# Substitutions in a minibinder against a bacterial DUF1330 protein

The target is a DUF1330 domain-containing protein from bacteria.

Target sequence: MSAYLISLCRQVSDRERLEDCWANVAPAFKGVQAKPLVAYTPFEVLEGDGNFQGVVLFEFSSMEEARRWYNSAAYQEVKKLREGAADFDLLLVDGGVVSAAVQQMPQSHKG

Starting binder sequence: GEEAREKLVAEISSYIRKYPDFADLIMRSEEMMRSFVSRKYRKSGLSAEEFREMVREVLDLNDIDPEDRERFMAVVDRVLERLAQ

Predicted structure:
């Protein structure tokens, strides 16, 4: 089952350090079953505040692989480059499972 | 200089070979391309003309698709216009 990393960059305080992170992150993915899909390409906010300056989307082969990567020494060293340089929301999403709570809800029909 | 240019060609070619998915990601994002180009130029010690020729050599050696090559060189030209003044 695929898993996804979503990163929402809200506020950049130190652009050079953020770019240092970008420049040094590829080695932290060595041997990781992951595919980078989106990084700081144009996006549209359709609803909500949408106070983001950048969006990142990566696909991993599984939640386990994504967690292993996030907790790896290699990635954690790179993460230090961007600490305090920008505000992020960073989340992992299981791409193949509909939650039991959703499965138990009655279906709504809206026209 | 020529020695600095040869070092950069080797360095960037090594990156493309080792991390092809990230090289592709960079090529698909103008913001990432600008960042990569700006950082390399500032650290290169090359003139704008030398840097441009260095980039062309890298793209040739790594068989970069003509459409991607044209797009990347446009970014290089814009970065050099801003930084080489």
């Amino acid at each position: 089952m695929s898993a996804y990393l979503i990163s929402l960059c809200r506020q950049v305080s130190d652009r050079e350090r953020l770019e240092d992170c970008w420049a040094n992150v590829a080695p932290a993915f060595k041997g990781v079953q992951a595919k980078p899909l989106v990084a700081y390409t144009p996006f549209e906010v359709l609803e909500g505040d949408g106070n983001f300056q950048g969006v990142v989307l990566f696909e991993f082969s599984s939640m386990e692989e994504a967690r292993r990567w996030y907790n790896s020494a290699a990635y954690q060293e790179v993460k230090k480059l961007r600490e305090g340089a920008a505000d992020f929301d960073l989340l992992l999403v299981d791409g193949g499972v509909v939650s039991a709570a959703v499965q138990q809800m009655p279906q709504s029909h809206k026209g | 200089g020529e020695e600095a240019r040869e070092k950069l060609v080797a360095e960037i070619s090594s990156y493309i070979r080792k991390y092809p998915d990230f090289a592709d990601l960079i090529m698909r994002s103008e913001e990432m391309m600008r960042s990569f180009v700006s950082r390399k130029y500032r650290k290169s010690g090359l003139s704008a003309e030398e840097f441009r020729e260095m980039v062309r050599e890298v793209l040739d050696l790594n068989d970069i698709d003509p459409e991607d090559r044209e797009r990347f060189m446009a970014v290089v030209d814009r970065v050099l216009e801003r930084l080489a003044q």

Every structure and binding outcome here is a computer prediction, not a measurement.

## Arg34→Asp

Q: With Arg34→Asp in its third helix, does the binder hold onto the target as well as before?

A: Yes, the prediction is about the same. Neither side chain makes a lasting contact with the target, which probably explains why reversing the charge matters so little in this design. The starting sequence remains the baseline.

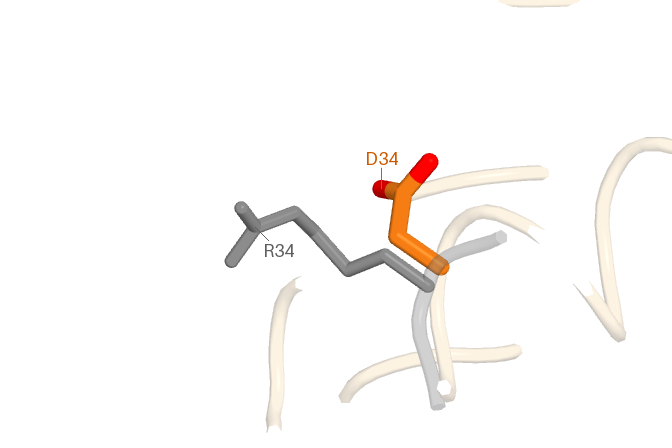
Arg34→Asp, with the old side chain in gray and the new one in orange; target residues, blue in these close-ups, are too distant to appear here. These views use one predicted model apiece and draw its polar contacts as dashes; the text counts only contacts that most of the models share.

## Asp21→Glu

Q: Briefly, what does Asp21→Glu, in the binder's second helix, do to binding?

A: It has essentially no predicted effect. Glutamate keeps the negative charge, adds one carbon of reach and rests against the target's Pro36, as aspartate does. That contact seems to accept either length. The baseline stays.

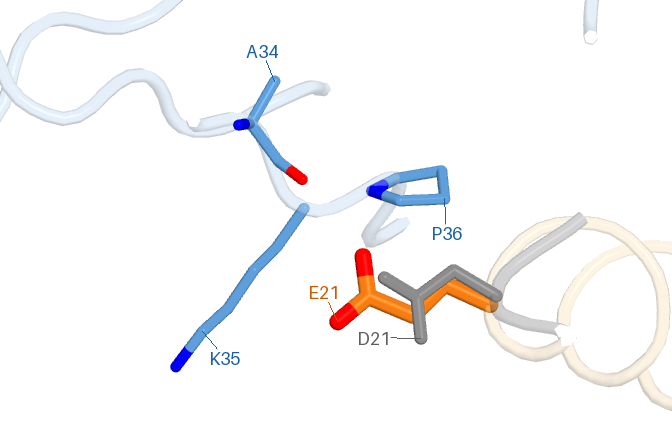
Asp21→Glu beside the target's Ala34, Lys35 and Pro36.

## Glu31→Tyr

Q: Should Glu31→Tyr, in the binder's third helix, be avoided?

A: Yes, predicted binding drops. Glutamate lies against the target's Arg15, Trp22 and Tyr40 and forms a salt bridge with Arg15. Tyrosine keeps only Tyr40, and the binder's Ser35 also loses touch with Trp22. A neutral ring apparently cannot replace the charge pair, so Glu31 stays.

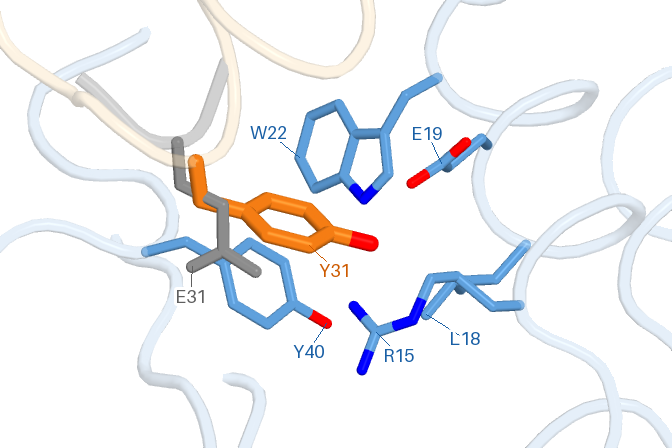
Glu31→Tyr among the target's Arg15, Leu18, Glu19, Trp22 and Tyr40.

## Phe22→Leu

Q: How does binding shift, if at all, with Phe22→Leu in the binder's second helix?

A: It shifts downward in the prediction. Phenylalanine spans a hydrophobic patch formed by the target's Val25, Ala26, Phe29, Pro36 and Phe58. Leucine is also nonpolar, but it is smaller and misses Val25 and Phe29. Poorer filling is the likely cost, and the baseline keeps Phe22.

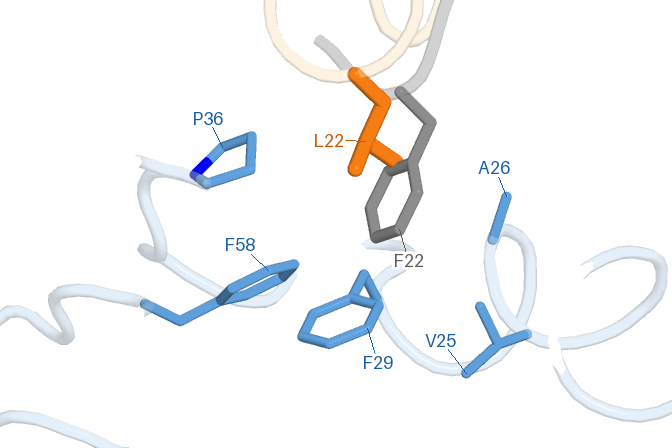
Phe22→Leu with the target's Val25, Ala26, Phe29, Pro36 and Phe58.

## Tyr19→Phe

Q: If Tyr19→Phe, in the loop after the binder's first helix, were the only difference from the baseline, would binding remain the same?

A: Yes, it is expected to stay about level. Both rings sit against the target's Ala26 and Pro27, suggesting that tyrosine's hydroxyl contributes little. With no clear gain, the substitution is not carried forward.

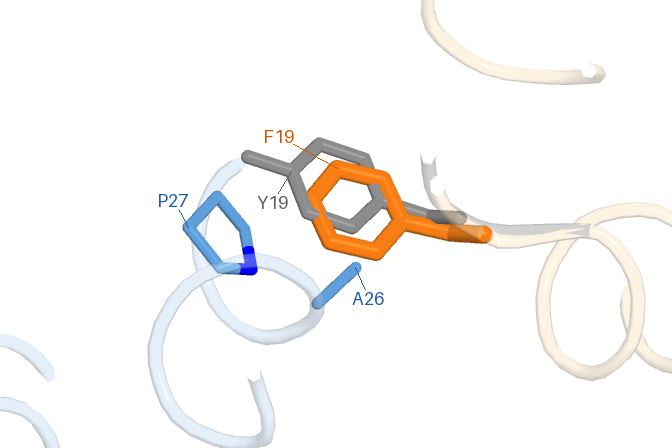
Tyr19→Phe next to the target's Ala26 and Pro27.

## Glu31→Lys

Q: Does a design with Glu31→Lys in the third helix grip the target as well as the baseline does?

A: No, it is predicted to hold on less well. Lysine still touches the target's Trp22 and Tyr40 and adds a hydrogen bond to the backbone of its Gln53. However, the salt bridge to the target's Arg15 disappears, as does the hydrogen bond from the binder's Ser35 to the target's Glu19. Those losses seem to outweigh the gain, and Glu31 remains.

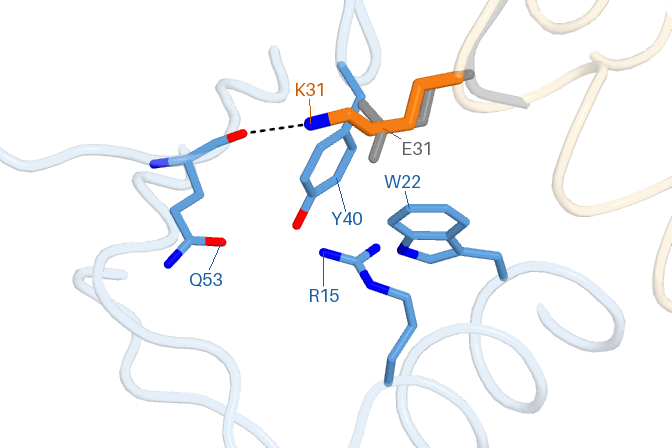
Glu31→Lys with the target's Arg15, Trp22, Tyr40 and Gln53.

## Glu31→Phe

Q: In short, how does Glu31→Phe in the binder affect binding?

A: It impairs predicted binding. The ring keeps the target's Tyr40 and reaches Leu18, but gives up Arg15 and Trp22. The binder's Ser35 also loses its hydrogen bond to the target's Glu19 and its contact with Trp22. Tyrosine, lysine and phenylalanine all sacrifice the Arg15 salt bridge, which points to a need for negative charge here. The baseline is unchanged.

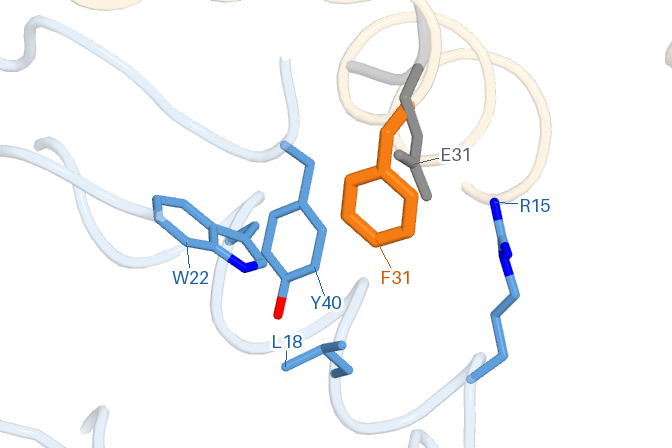
Glu31→Phe near the target's Arg15, Leu18, Trp22 and Tyr40.

## Tyr19→Leu

Q: Is Tyr19→Leu, in the binder's loop, a substitution to avoid?

A: Yes, computed binding falls sharply. Tyrosine covers the target's Ala26 and Pro27, whereas the leucine design cannot be placed reliably on the target, so its contacts are unknown. Since phenylalanine is tolerated, a flat aromatic ring may matter more than hydrophobicity alone. Tyr19 stays.

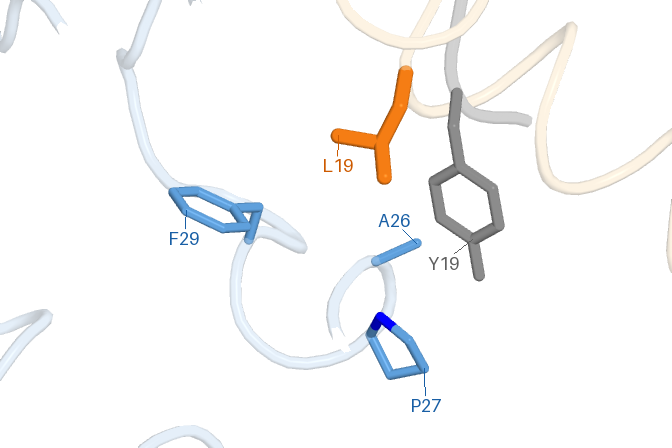
Tyr19→Leu with the target's Ala26, Pro27 and Phe29.

## Leu25→Val

Q: Can you tell me whether binding shifts with Leu25→Val in the binder's second helix?

A: The prediction hardly moves. Leucine touches the target's Pro36, Val38, Ala39 and Phe58, while the shorter valine reaches only Pro36 and Ala39. The binder's Asp21 gains a contact with the target's Lys35, which may offset the loss. A smaller nonpolar residue appears acceptable, but the baseline keeps Leu25.

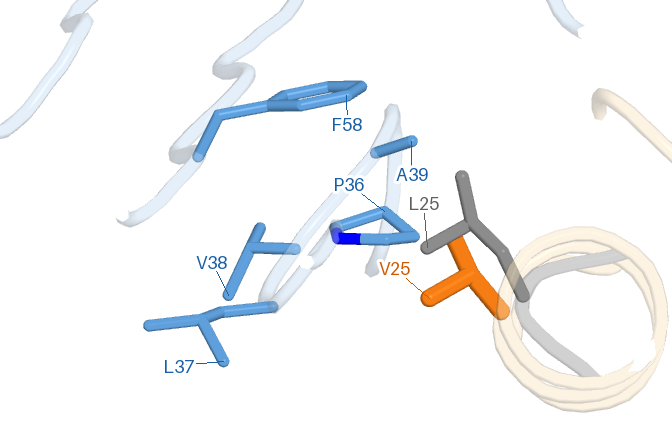
Leu25→Val beside the target's Pro36, Leu37, Val38, Ala39 and Phe58.

## Ser29→Ala

Q: If a design differed from the baseline only by Ser29→Ala, in the loop between the second and third helices, would binding stay the same?

A: No, it is predicted to decrease greatly. Serine hydrogen-bonds to the target's backbone at Ala39 and Tyr40. Alanine lacks the hydroxyl and only grazes the target's Ala39 and Thr41. The binder's Leu25 also loses the target's Val38, and its Glu31 no longer rests against the target's Arg15 and Trp22. This suggests that serine anchors the helices on either side, and it is retained.

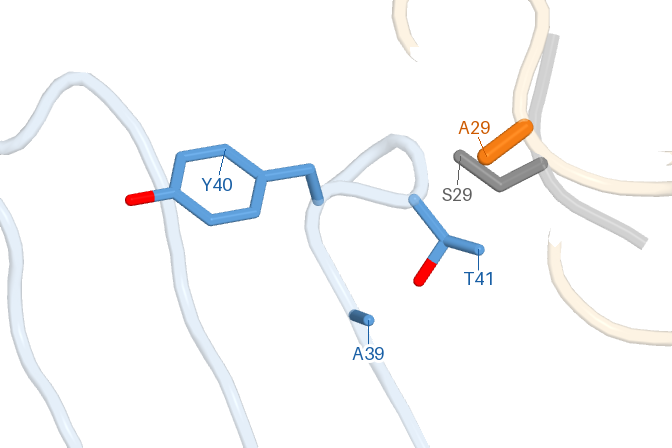
Ser29→Ala with the target's Ala39, Tyr40 and Thr41.

## Ser29→Lys

Q: Does the binder hold on as well as before with Ser29→Lys in that same loop?

A: No, its modelled hold is far weaker. No dependable bound arrangement emerges, so there are no new contacts to inspect. A long, charged side chain probably cannot fit where serine tucks against the target's backbone at Ala39 and Tyr40. The baseline keeps Ser29.

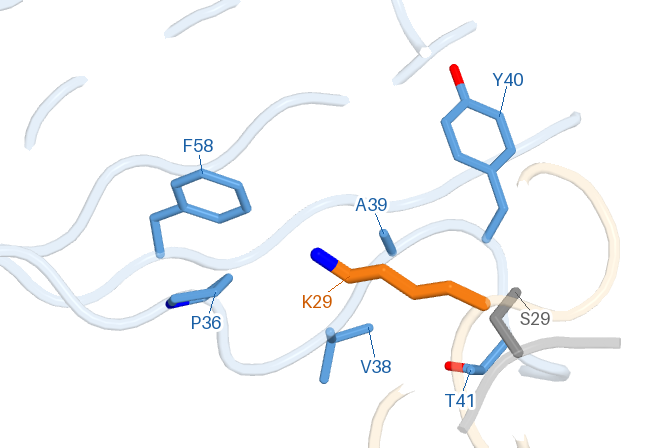
Ser29→Lys laid onto the baseline's pose, with target residues including Val38, Ala39, Tyr40 and Thr41.

## Arg39→Ile

Q: Briefly, what does Arg39→Ile, in the binder's third helix, mean for binding?

A: It weakens predicted binding. Both side chains touch the target's Glu19 and Asp20, but isoleucine cannot keep arginine's salt bridge to Asp20. The binder's Arg42 and Lys43 form new bridges to Glu19 and Asp20 respectively, while its Glu31 stops packing against the target's Arg15. A purely nonpolar side chain may be a poor match for this acidic surface. The substitution is dropped.

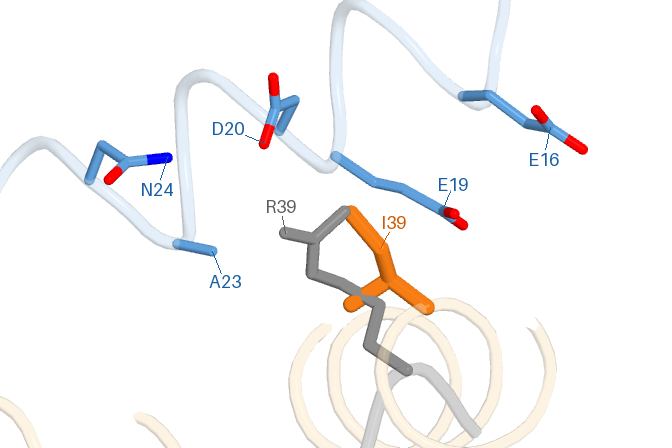
Arg39→Ile facing the target's Glu16, Glu19, Asp20, Ala23 and Asn24.

## Ser35→Asn

Q: Should a designer steer clear of Ser35→Asn in the binder's third helix?

A: Yes, predicted binding drops steeply. Asparagine still touches the target's Glu19 and Trp22 but lacks serine's hydrogen bond to Glu19, and the binder's Glu31 loses its packing against the target's Arg15. The larger amide may crowd the site, though the contacts alone do not explain so large a fall. Ser35 stays.

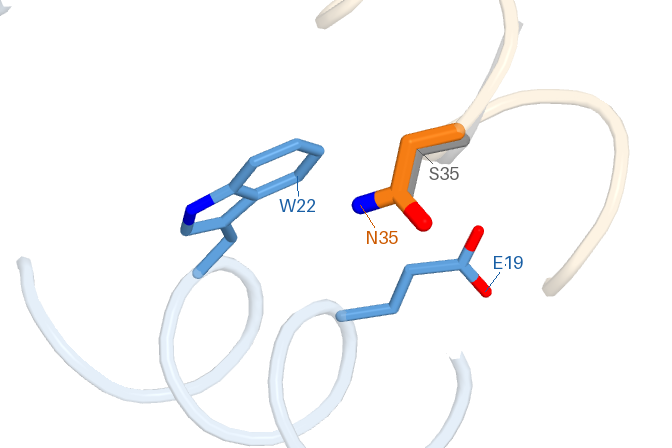
Ser35→Asn beside the target's Glu19 and Trp22.

## Leu25→Lys

Q: Which way, if any, does binding move with Leu25→Lys in the binder's second helix?

A: It moves far downward in the prediction, and the binder's position on the target becomes uncertain. Leucine sits among the target's nonpolar Pro36, Val38, Ala39 and Phe58. Given that valine is tolerated, the likely problem is the cost of burying a charge without a partner. The baseline is unchanged.

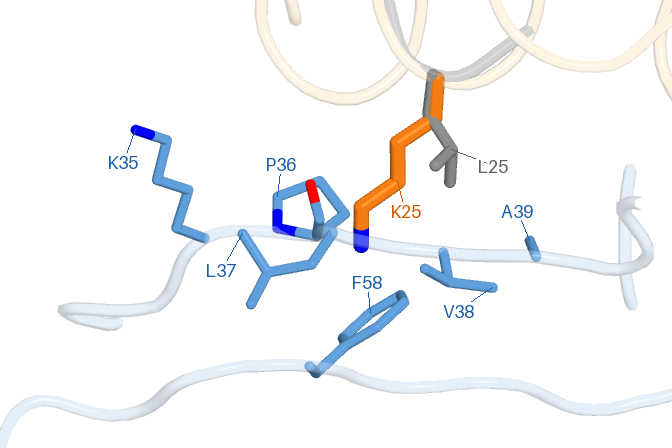
Leu25→Lys laid onto the baseline's pose, with target residues including Pro36, Val38, Ala39 and Phe58.

## Arg39→Tyr

Q: If Arg39→Tyr in the third helix were the only change to the baseline, would binding remain the same?

A: No, it is predicted to increase. Tyrosine gives up the contact with the target's Glu19 and the salt bridge to Asp20, but lies against its Asp20 and Ala23 and hydrogen-bonds to its Asn24.

The neighbors adjust too. The binder's Ser38 takes over from Ser35 in hydrogen-bonding to Glu19, and its Arg42 gains packing against the target's Glu16 and a salt bridge to Glu19. The binder's Glu31 loses packing against the target's Arg15 and Trp22. Unlike isoleucine, tyrosine offers a broad surface with a polar tip, which plausibly suits this site. This design becomes the baseline.

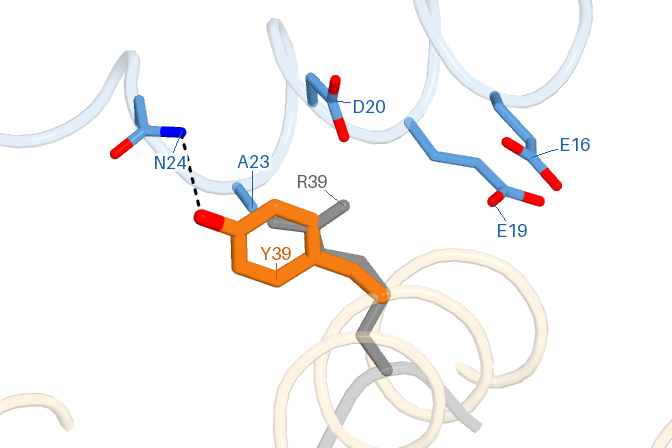
Arg39→Tyr facing the target's Glu16, Glu19, Asp20, Ala23 and Asn24.

## Arg34→Asp alongside Tyr39

Q: With Tyr39 in place, does the binder hold on as well after Arg34→Asp in the same helix?

A: Yes, and it is predicted to hold even better. Arginine has no stable partner on the target, whereas aspartate forms a salt bridge with the target's Arg15. That apparently outweighs sitting near the like charge of the target's Glu19. The same substitution is neutral in the starting design, so Tyr39 may settle the helix in a way that brings Arg15 within reach. Asp34 joins the baseline.

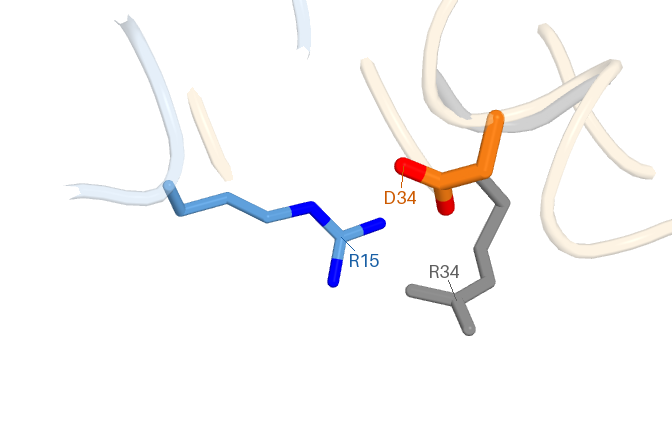
Arg34→Asp with the target's Arg15.

## Arg42→Lys

Q: How does Arg42→Lys, in the binder's third helix, affect binding?

A: It severely impairs computed binding. Arginine rests against the target's Glu16 and forms salt bridges with Glu16, Glu19 and Asp20. Lysine keeps the bridges to Glu16 and Glu19 but loses Asp20 and the packing. The binder's Ser38 also loses its hydrogen bond to Glu19, and its Phe22 loses the target's Val25. Arginine's broad guanidinium group probably spans this acidic cluster better than a single amine can. Arg42 stays.

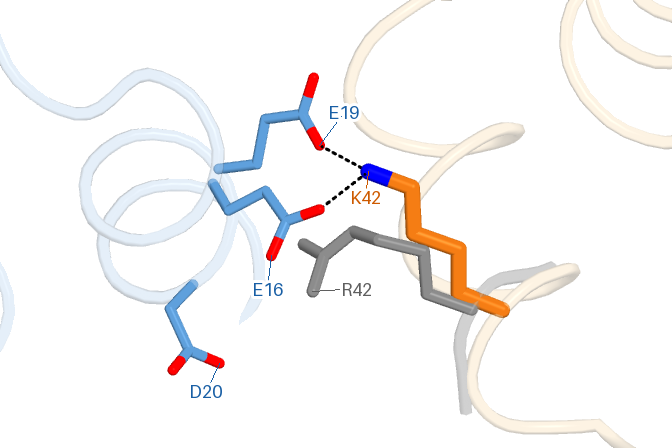
Arg42→Lys among the target's Glu16, Glu19 and Asp20.

## Tyr19→Leu alongside Asp34 and Tyr39

Q: Should the loop substitution Tyr19→Leu be avoided in a binder carrying Asp34 and Tyr39?

A: Yes, predicted binding again drops a long way. Without the ring that covers the target's Ala26 and Pro27, the design has no trustworthy placement. The gains in the third helix do not appear to compensate, and the baseline keeps Tyr19.

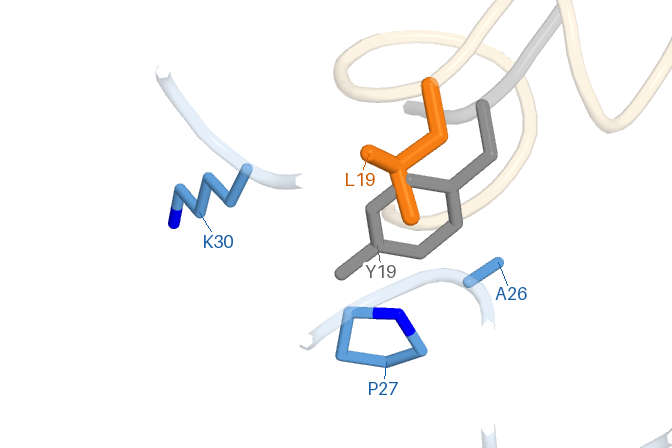
Tyr19→Leu with the target's Ala26, Pro27 and Lys30.

## The final design

The best design carries Arg34→Asp and Arg39→Tyr. Its predicted binding is far better than that of the starting binder, and its interface is modelled with confidence.

Final binder sequence: GEEAREKLVAEISSYIRKYPDFADLIMRSEEMMDSFVSYKYRKSGLSAEEFREMVREVLDLNDIDPEDRERFMAVVDRVLERLAQ

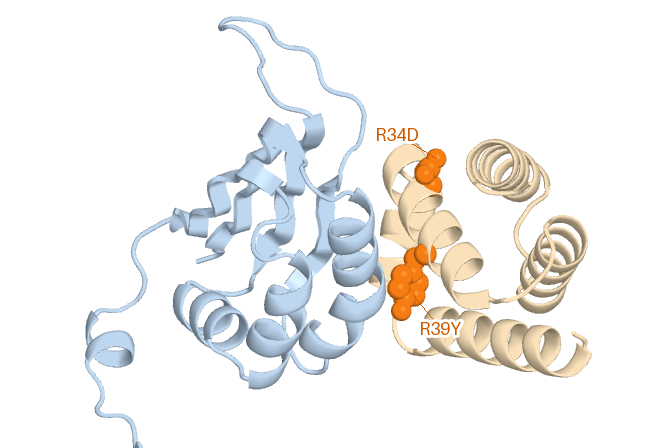
The whole final complex, with the target in pale blue, the binder in pale orange and the substituted side chains, Asp34 and Tyr39, as orange spheres.

## What this target wants from a binder

On the target's hydrophobic patch, the predictions favor an aromatic ring at binder position 19, phenylalanine at 22 and a nonpolar residue such as leucine or valine at 25. Next to these, they favor the binder's small Ser29, hydrogen-bonded to the target's backbone. The binder's Tyr15, Arg28 and Met32 also make contact, but their preferences are untested.

Along the binder's third helix, the predictions favor matching the target's charges: Glu31 and Asp34 for its Arg15, and Arg42 for its Glu16, Glu19 and Asp20. Tyrosine is preferred at binder position 39, and the benefit of Asp34 appears only alongside it. Serine is favored over asparagine at 35, although Ser38 supplies the hydrogen bond to the target's Glu19 in the final design.

The predictions argue against leucine at binder positions 19 and 22, lysine at 25, isoleucine at 39 and removing the negative charge at 31. They also urge care with swaps that look mild, since Ser29→Ala, Ser35→Asn and Arg42→Lys each carry a large predicted cost.